Target, a DUF4274 domain-containing protein from Alphaproteobacteria: MDTAGTMELEPDYRRLKAAWELGYRNREDALHLLFLAWMHWADPPFVTGMTDDPDAENLWLAIFSYFDGEDSADAEFLHVAGLMACIFPWGLGDEVEWASRATRMKERSLDLKPDGFSPEDFLGRSDYGDYFAHQARVSAAQ

Starting antibody Fv, each chain numbered sequentially: VH: EVKLEESGGGLVQPGGSMKLSCAASGFTSSGHFMDWVRQSPEKGLEWVAEISSKLRNYATNYAESVKGRFTISRDDSRSVVYLQMNNLKPEDTGIYYCTGRRLAYWGQGTTLTVSS VL: DIVLTQSPASLAVSLGQRATISCRASESISIEGYTGLNWFQQKAGQPPKFLIYAASNLVSGVPARFSGSGSGTDFSLIIHPVEEDDTAVYFCQQRYRSRITFGGGTKLEIK

Predicted complex (target, then binder):
């Protein structure tokens, strides 16, 4: 993610993580927290500006389970979780297993939403939206 | 301030063994992959080994050139990473760097010389 | 393993001019819009230092005269304008799936 002002991600992460730990479960916040947890372990801190959080991998997996993982009926969740797992499968566990799960999540997402996702689906949704709008734009150009 | 300090390098004969240590501070090293990268004039920078976090059951991976001879391990209670190197060859000569957080952090390196 | 081939191996550039360093991957290292090609700077007697992340993202504290570009297999590091402090060896590095590899390095000298 190209965010030179990276310290902005950390306040949102702390706020959303604290709410999650208190038991709040809002779908949009959970998607944003999933992305922010991924940013903690996927990208180096000098890129993201985020502080070190050794629990971020467990948090990602907890949110993944909250959405029912790869059996989810949420096409957007499957799309974004599948992308995160596809890019860094070795960061989630066994690389071969997670790369395969990412493929299945992408396929299931398209089964649920055959037109897929466009940049417009992510507009106005903070850093989460910016990242996945960009990803959708780049993927369409391929 | 993040700090990685390698130790244990030196002169060793071919076929010998050596154990490197890396003391980590200034970040929570136990939550991250830790790697060894070596450097020589002939081969440049070469990734050697990685060890994952406790959450990933400390899974390890090795460059083909060292597989079966080198063992990476960690002691999270002491924030130390080790590289046990057996059956050393002249081509293992180089500066060995401890790295953390996906190569974001580097130590100053410790020199290994394998020579008769 | 993915082989990274850097060119040139060495270059000399006048102060204030442009330095261009190329890195070519033996196969595409872009996946789902993410490109795992990084650049490192290594000054004499020091360990490598992270310079550019994911092809084009400058690490915090790196001057704006550094830039990176490319996708797929062809990547460039550009330094413009070149300053005396830029004398170093520059390495590209990738981790597409599991194994990290580095380019052979490019030595930049200031005339």
């Amino acid at each position: 993610m190209d965010t030179a002002g990276t310290m902005e991600l950390e306040p949102d992460y702390r706020r959303l993580k604290a709410a999650w730990e208190l038991g709040y479960r809002n779908r949009e916040d959970a998607l944003h927290l999933l992305f922010l947890a991924w940013m903690h372990w996927a990208d180096p801190p000098f890129v993201t500006g985020m502080t070190d959080d050794p629990d971020a991998e467990n948090l990602w997996l907890a949110i993944f389970s909250y959405f029912d993982g790869e059996d989810s009926a949420d096409a957007e969740f499957l799309h974004v979780a599948g992308l995160m797992a596809c890019i860094f499968p070795w960061g989630l566990g066994d690389e071969v297993e997670w790369a395969s799960r990412a493929t299945r999540m992408k396929e299931r997402s398209l089964d649920l939403k055959p037109d897929g996702f466009s940049p417009e689906d992510f507009l106005g949704r903070s850093d989460y939206g910016d990242y996945f709008a960009h990803q959708a734009r780049v993927s369409a150009a391929q | 301030e993040v700090k990685l300090e390698e130790s244990g390098g030196g002169l060793v004969q071919p076929g010998g063994s050596m154990k490197l240590s890396c003391a980590a501070s200034g970040f929570t090293s136990s939550g991250h992959f830790m790697d060894w990268v070596r450097q020589s004039p002939e081969k440049g920078l070469e990734w050697v080994a990685e060890i994952s976090s406790k959450l990933r059951n400390y899974a390890t991976n090795y460059a083909e050139s060292v597989k079966g001879r080198f063992t990476i391990s960690r002691d999270d209670s002491r924030s130390v990473v080790y590289l046990q190197m057996n059956n050393l060859k002249p081509e293992d000569t180089g500066i060995y760097y401890c790295t953390g957080r996906r190569l974001a952090y580097w130590g100053q390196g410790t020199t290994l010389t394998v020579s008769s | 393993d993915i082989v990274l081939t850097q060119s040139p191996a060495s270059l000399a550039v006048s102060l204030g001019q442009r330095a261009t360093i190329s890195c070519r991957a033996s196969e595409s290292i872009s996946i789902e819009g993410y490109t795992g090609l990084n650049w490192f700077q290594q000054k004499a007697g020091q360990p490598p230092k992270f310079l550019i992340y994911a092809a084009s993202n400058l690490v915090s504290g790196v001057p704006a005269r550094f830039s990176g570009s490319g996708s797929g297999t062809d990547f460039s590091l550009i330094i413009h304008p070149v300053e005396e402090d830029d004398t170093a060896v520059y390495f590209c590095q990738q981790r597409y799936r599991s194994r990290i590899t580095f380019g052979g390095g490019t030595k930049l000298e200031i005339k």

Nothing was measured; every structure and outcome here came from computational prediction.

## Round 1

Replacing heavy arginine 101 with histidine and light tyrosine 34 with asparagine reduced predicted target engagement. In CDR-H3, Arg101 had formed a salt bridge with target Asp52 and hydrogen bonds to the His40 and Asp43 backbones; the shorter histidine only rested against Pro44 and Pro45. In CDR-L1, Asn34 gained a bond to target Gln135 but gave up tyrosine's packing against Phe88. Either loss could have been responsible.

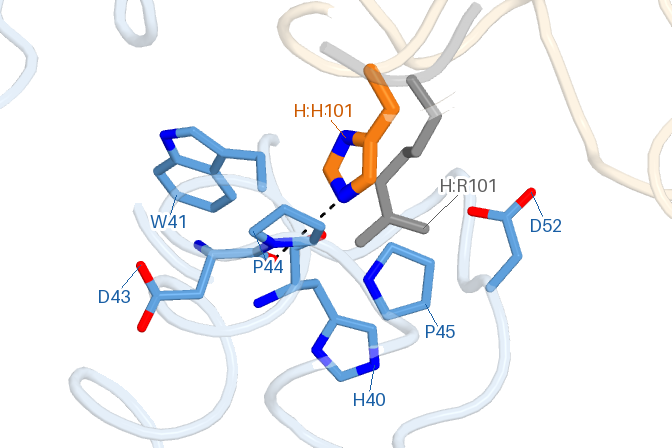
Heavy arginine 101 to histidine near target His40, Asp43, Pro45 and Asp52, with the old side chain gray, the new orange and the target blue. Throughout, dashed lines are the polar contacts of just the one model drawn; the text follows the consensus of the predictions, so the two can differ.

## Round 2

Predicted binding by the variant with heavy leucine 55 to aspartate and light glycine 33 to glutamate trailed the baseline badly. No reliable pose emerged. Leu55 (CDR-H2) had leaned on target Asn58, and Gly33 (CDR-L1) had grazed Val138. Burying a new charge at either site may have been costly.

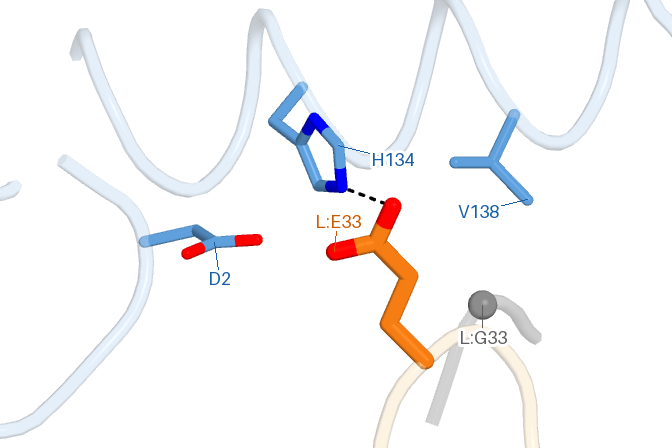
Light glycine 33 to glutamate near target His134 and Val138.

## Round 3

Grafting light glycine 33 to glutamate and light tyrosine 96 to phenylalanine onto the baseline greatly loosened its modelled grip. Placement was again uncertain. Tyr96 (CDR-L3) had only brushed target Ile87, so suspicion fell on the recurring glutamate.

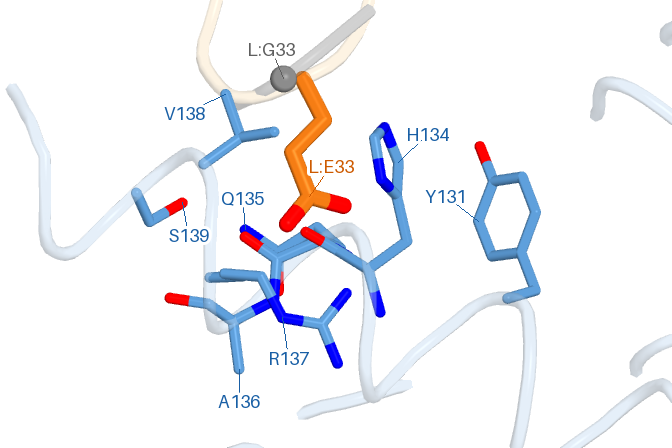
Light glycine 33 to glutamate, overlaid on the earlier pose, near target Gln135 and Val138.

## Round 4

Heavy arginine 102 to glutamine with light asparagine 57 to isoleucine was probably neutral for predicted binding, and the baseline stayed. Gln102 (CDR-H3) kept arginine's packing on target Trp90 and added bonds to the Trp41 and Ala42 backbones, suggesting that a positive charge was dispensable here. Ile57 (CDR-L2) lost only a faint touch on target Met1.

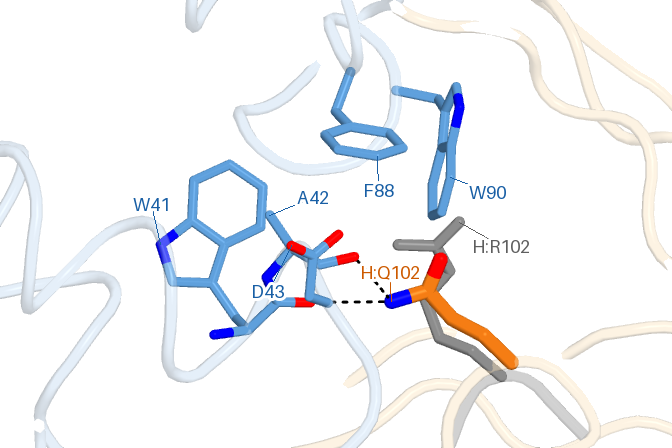
Heavy arginine 102 to glutamine near target Trp41, Ala42 and Trp90.

## Round 5

Heavy alanine 104 to phenylalanine with light glycine 33 to phenylalanine was predicted to be strongly unfavorable. The complex had no dependable arrangement. Ala104 (CDR-H3) had sat against target Phe46, and either new ring may have crowded a space suited to a small residue.

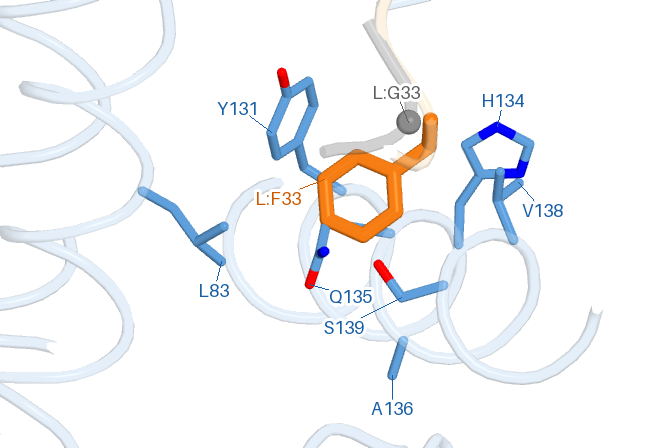
Light glycine 33 to phenylalanine, overlaid on the earlier pose, near target Gln135 and Val138.

## Round 6

With heavy arginine 101 to asparagine and light tyrosine 34 to lysine, contact with the target was expected to weaken sharply. No trustworthy pose remained to inspect. Asparagine lacked arginine's reach and charge, and lysine seemed a poor substitute for a ring beside target Ile87 and Phe88.

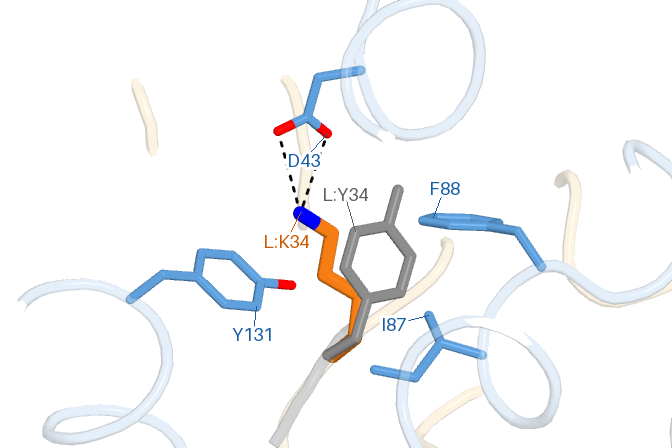
Light tyrosine 34 to lysine near target Ile87 and Phe88.

## Round 7

The effect of heavy phenylalanine 33 to tryptophan and heavy arginine 102 to aspartate was lower predicted engagement. Trp33 (CDR-H1) still packed against target Trp90, but Asp102 lost steady contact. Unlike glutamine, aspartate may have been too short, or repelled by target Asp43.

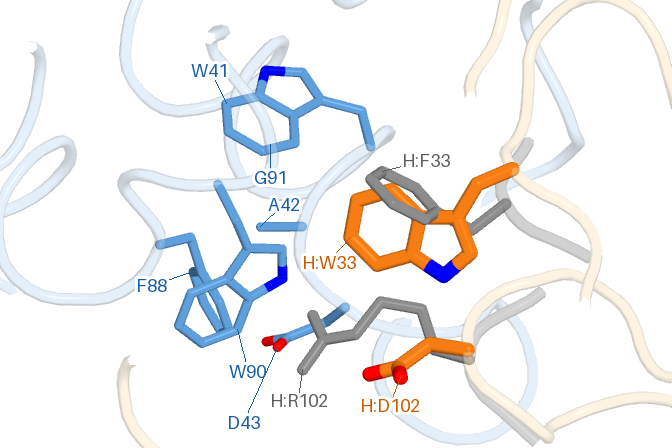
Heavy phenylalanine 33 to tryptophan and arginine 102 to aspartate near target Asp43 and Trp90.

## Round 8

Predicted binding with heavy serine 52 to lysine and light tyrosine 53 to asparagine surpassed the baseline, and both replacements were carried forward. Ser52 (CDR-H2) had made no stable contact; the longer lysine bonded to the backbones of target Trp90 and Gly93. In the light framework, Asn53 kept target Val47 but lost packing on Asp43 and Pro44, along with hydrogen bonds. Heavy Ser53 and light Ser98 gained bonds to target Glu57 and Glu95, respectively. Lysine seemed the likelier contributor, though it was not tested alone.

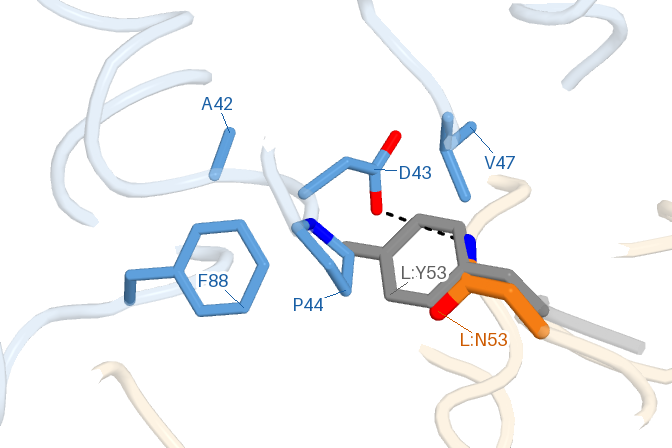
Light tyrosine 53 to asparagine near target Asp43, Pro44 and Val47.

## Round 9

Adding heavy serine 53 to lysine and light glutamate 32 to serine greatly loosened the predicted grip. Lys53 (CDR-H2) turned a hydrogen bond with target Glu57 into a salt bridge. Ser32 (CDR-L1) still touched target Leu83 but lost glutamate's salt bridge to Lys106 and bond to Gln135, which plausibly outweighed that gain.

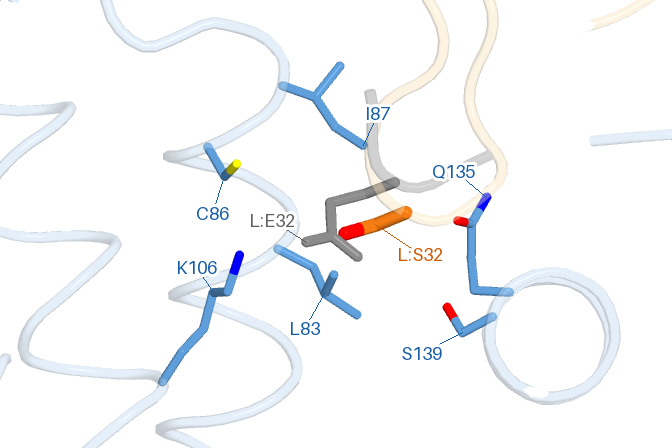
Light glutamate 32 to serine near target Leu83, Lys106 and Gln135.

## Round 10

Heavy histidine 32 to tyrosine with light arginine 97 to lysine gave a probably better binder in the model, which became the baseline. Tyr32 (CDR-H1) traded histidine's bond to target Asp52 for one to the Asp53 backbone and extended its packing to Pro54. Lys97 (CDR-L3) lost a salt bridge with target Glu95, so the larger ring was the more plausible source of the gain.

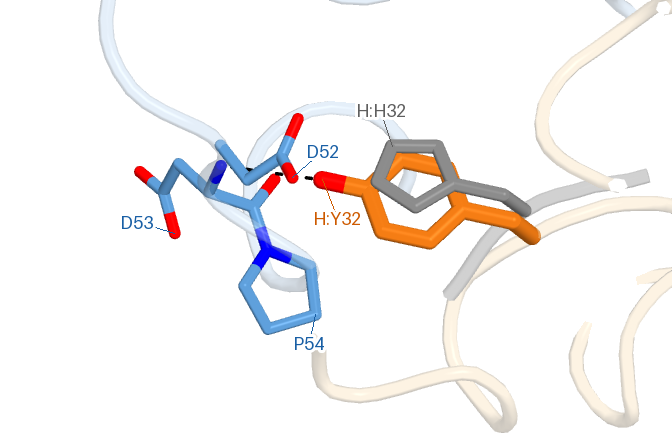
Heavy histidine 32 to tyrosine near target Asp52, Asp53 and Pro54.

## Round 11

Heavy tyrosine 105 to aspartate with light asparagine 57 to tyrosine was computed to be very unfavorable. Tyr105 (CDR-H3) had hydrogen-bonded to target Asp52; aspartate lost this and brought a like charge. Heavy Tyr32 and Arg101 also each lost a bond to the target backbone. Light Tyr57 found no steady partner, where asparagine had skimmed target Val47.

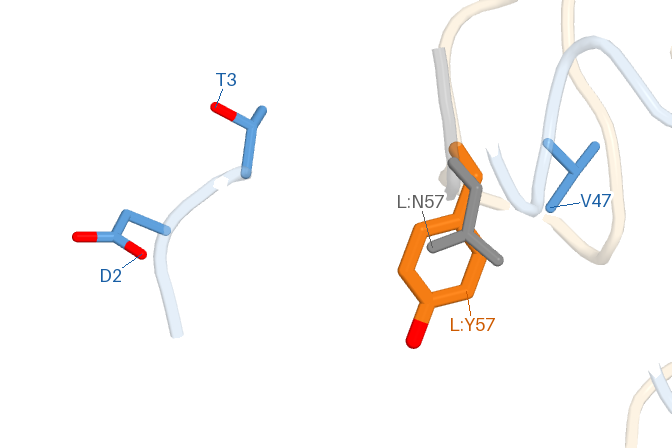
Light asparagine 57 to tyrosine near target Thr3 and Val47.

## Round 12

With heavy leucine 55 to tyrosine and light glycine 33 to proline, predicted contact weakened severely. The antibody could not be placed reliably. Leu55 had fitted against target Glu57, Asn58 and Leu61, where tyrosine may have been too large. Every variant lacking light Gly33 had fared this way, hinting at a need for its smallness or flexibility.

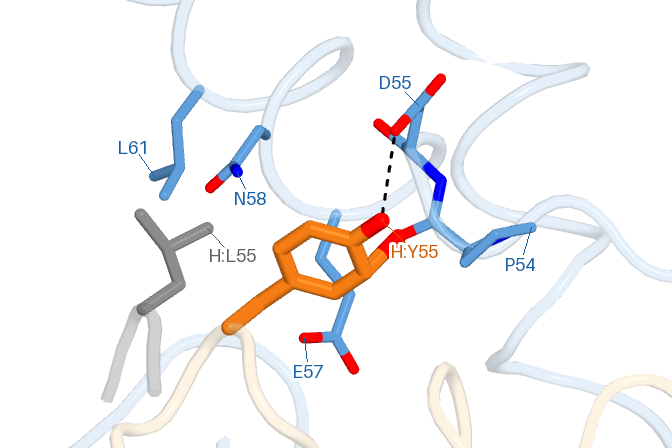
Heavy leucine 55 to tyrosine near target Glu57, Asn58 and Leu61.

## Round 13

Light asparagine 57 to serine with light arginine 95 to tyrosine reduced modelled engagement. Ser57 grazed target Val47 as before. Tyr95 (CDR-L3) still packed on target Trp90 but lost the hydrogen bond made through its backbone, and heavy Lys52 lost its Trp90 bond too. The ring may have disturbed the fit around that tryptophan.

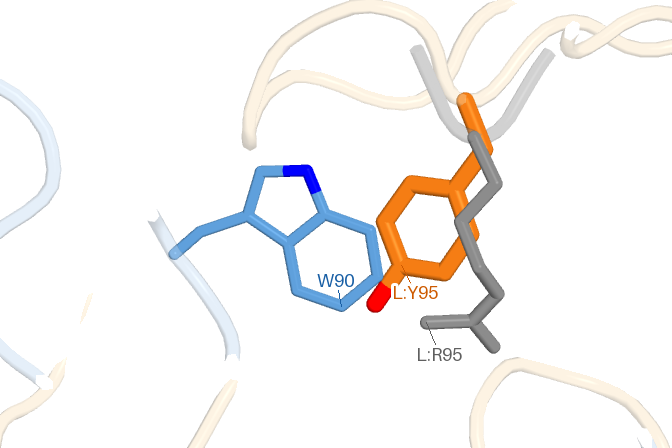
Light arginine 95 to tyrosine beside target Trp90.

## Round 14

Predicted binding with heavy tyrosine 105 to threonine and light threonine 35 to serine fell far behind the baseline. Neither residue at light 35 (CDR-L1) held the target. Thr105 lost the bond to target Asp52, and heavy Tyr32 and Arg101 lost the same bonds as in round 11. Because threonine is neutral, the missing ring and reach explained both rounds better than repulsion did.

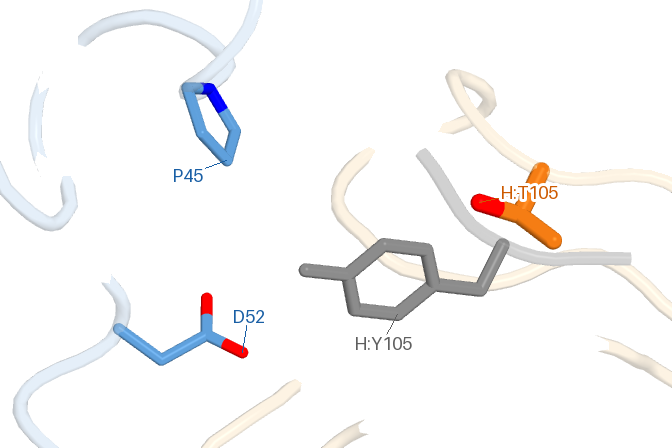
Heavy tyrosine 105 to threonine near target Pro45 and Asp52.

## Round 15

Grafting heavy arginine 56 to phenylalanine and light asparagine 53 to tyrosine onto the baseline improved its predicted grip, and both were kept. Phe56 (CDR-H2) gave up a salt bridge to target Glu57 and a bond to the Leu92 backbone, but packed against both residues and Gly93. Restoring light Tyr53 recovered packing on target Asp43 and Pro44. Broader aromatic contact apparently outweighed the lost polar links, though the two contributions could not be separated.

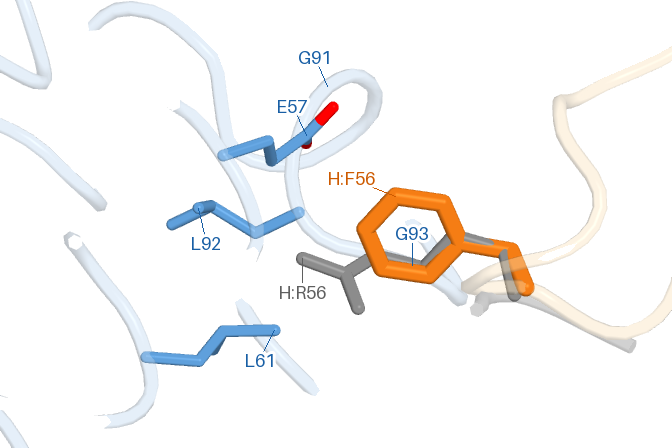
Heavy arginine 56 to phenylalanine near target Glu57, Leu92 and Gly93.

## Round 16

Light tyrosine 34 to asparagine with light glycine 36 to leucine was probably a much worse binder by prediction. No convincing pose was found. The ring against target Ile87 and Phe88 was gone, and leucine may have strained CDR-L1, where Gly36 had made no lasting target contact.

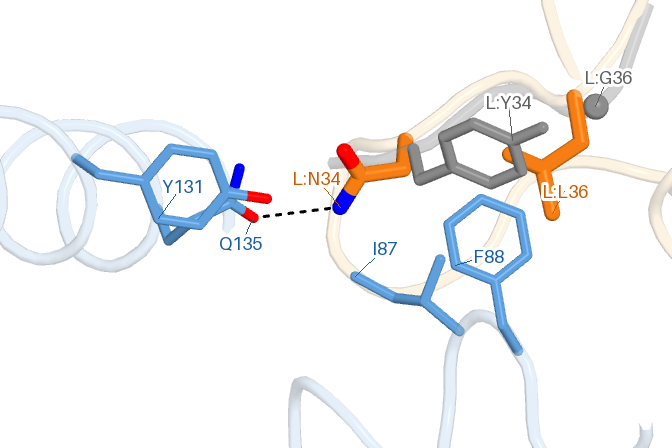
Light tyrosine 34 to asparagine and glycine 36 to leucine near target Ile87 and Phe88.

## Round 17

Heavy arginine 102 to glutamine with light tyrosine 34 to asparagine was predicted to be highly unfavorable. Gln102 bonded to the target Trp41 and Ala42 backbones but no longer packed on Trp90. Asn34 bonded to target Tyr131 and Gln135 but again lost Phe88, while heavy Thr28 and Tyr32 lost their bonds to Asp52. Glutamine had been tolerated on an earlier baseline, which tentatively implicated the missing tyrosine.

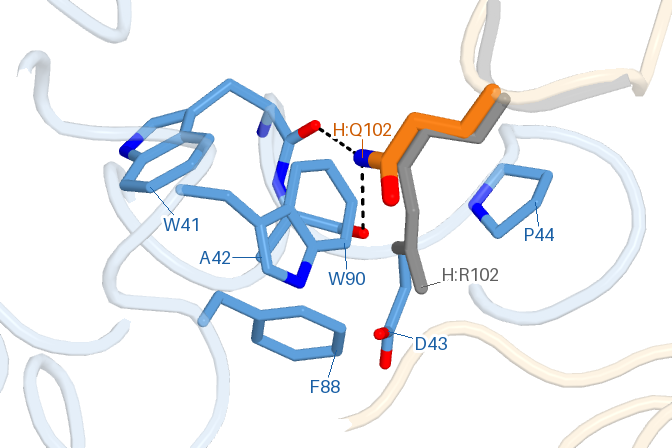
Heavy arginine 102 to glutamine near target Trp41, Ala42 and Trp90.

## What the predictions favored

The round 15 design was the best overall, with a confidently modelled interface and far better predicted binding than the start. It carried heavy Tyr32, Lys52 and Phe56 and light Lys97, with light Tyr53 restored.

Final sequence: VH: EVKLEESGGGLVQPGGSMKLSCAASGFTSSGYFMDWVRQSPEKGLEWVAEIKSKLFNYATNYAESVKGRFTISRDDSRSVVYLQMNNLKPEDTGIYYCTGRRLAYWGQGTTLTVSS VL: DIVLTQSPASLAVSLGQRATISCRASESISIEGYTGLNWFQQKAGQPPKFLIYAASNLVSGVPARFSGSGSGTDFSLIIHPVEEDDTAVYFCQQRYKSRITFGGGTKLEIK

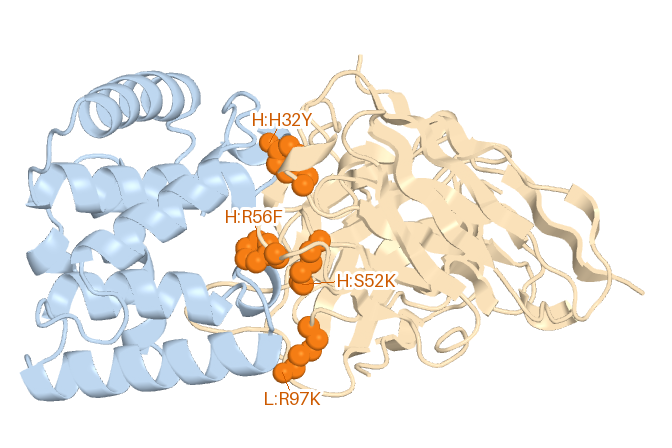
The final complex, with the target pale blue, the antibody pale orange and side chains differing from the start as orange spheres.

Replacements always came in pairs, so preferences at single positions remained inferences. Around target Pro45 and Asp52, the predictions favored hydrogen-bonding groups at heavy Thr28 and Tyr32, a ring at heavy Tyr105, and the long heavy Arg101 reaching the target backbone. Around target Trp90 to Gly93, they favored long side chains at heavy Lys52, heavy Arg102 and light Arg95, with aromatic heavy Phe56 and medium-sized, nonpolar Leu55 extending toward target Glu57 and Leu61.

On the light chain, they favored tyrosine at 34 against target Ile87 and Phe88, tyrosine at 53 against Pro44 and Val47, and glutamate at 32 opposite Lys106. Light Ile31 supplied nonpolar cover for target Cys86 and Ile87, as light Phe50 and Val59 did for Phe46.

The predictions argued against replacing light Gly33 or Tyr34, shortening heavy Arg101 or Tyr105, and placing aspartate at heavy 55, 102 or 105. New polar bonds did not reliably make up for lost anchoring contacts.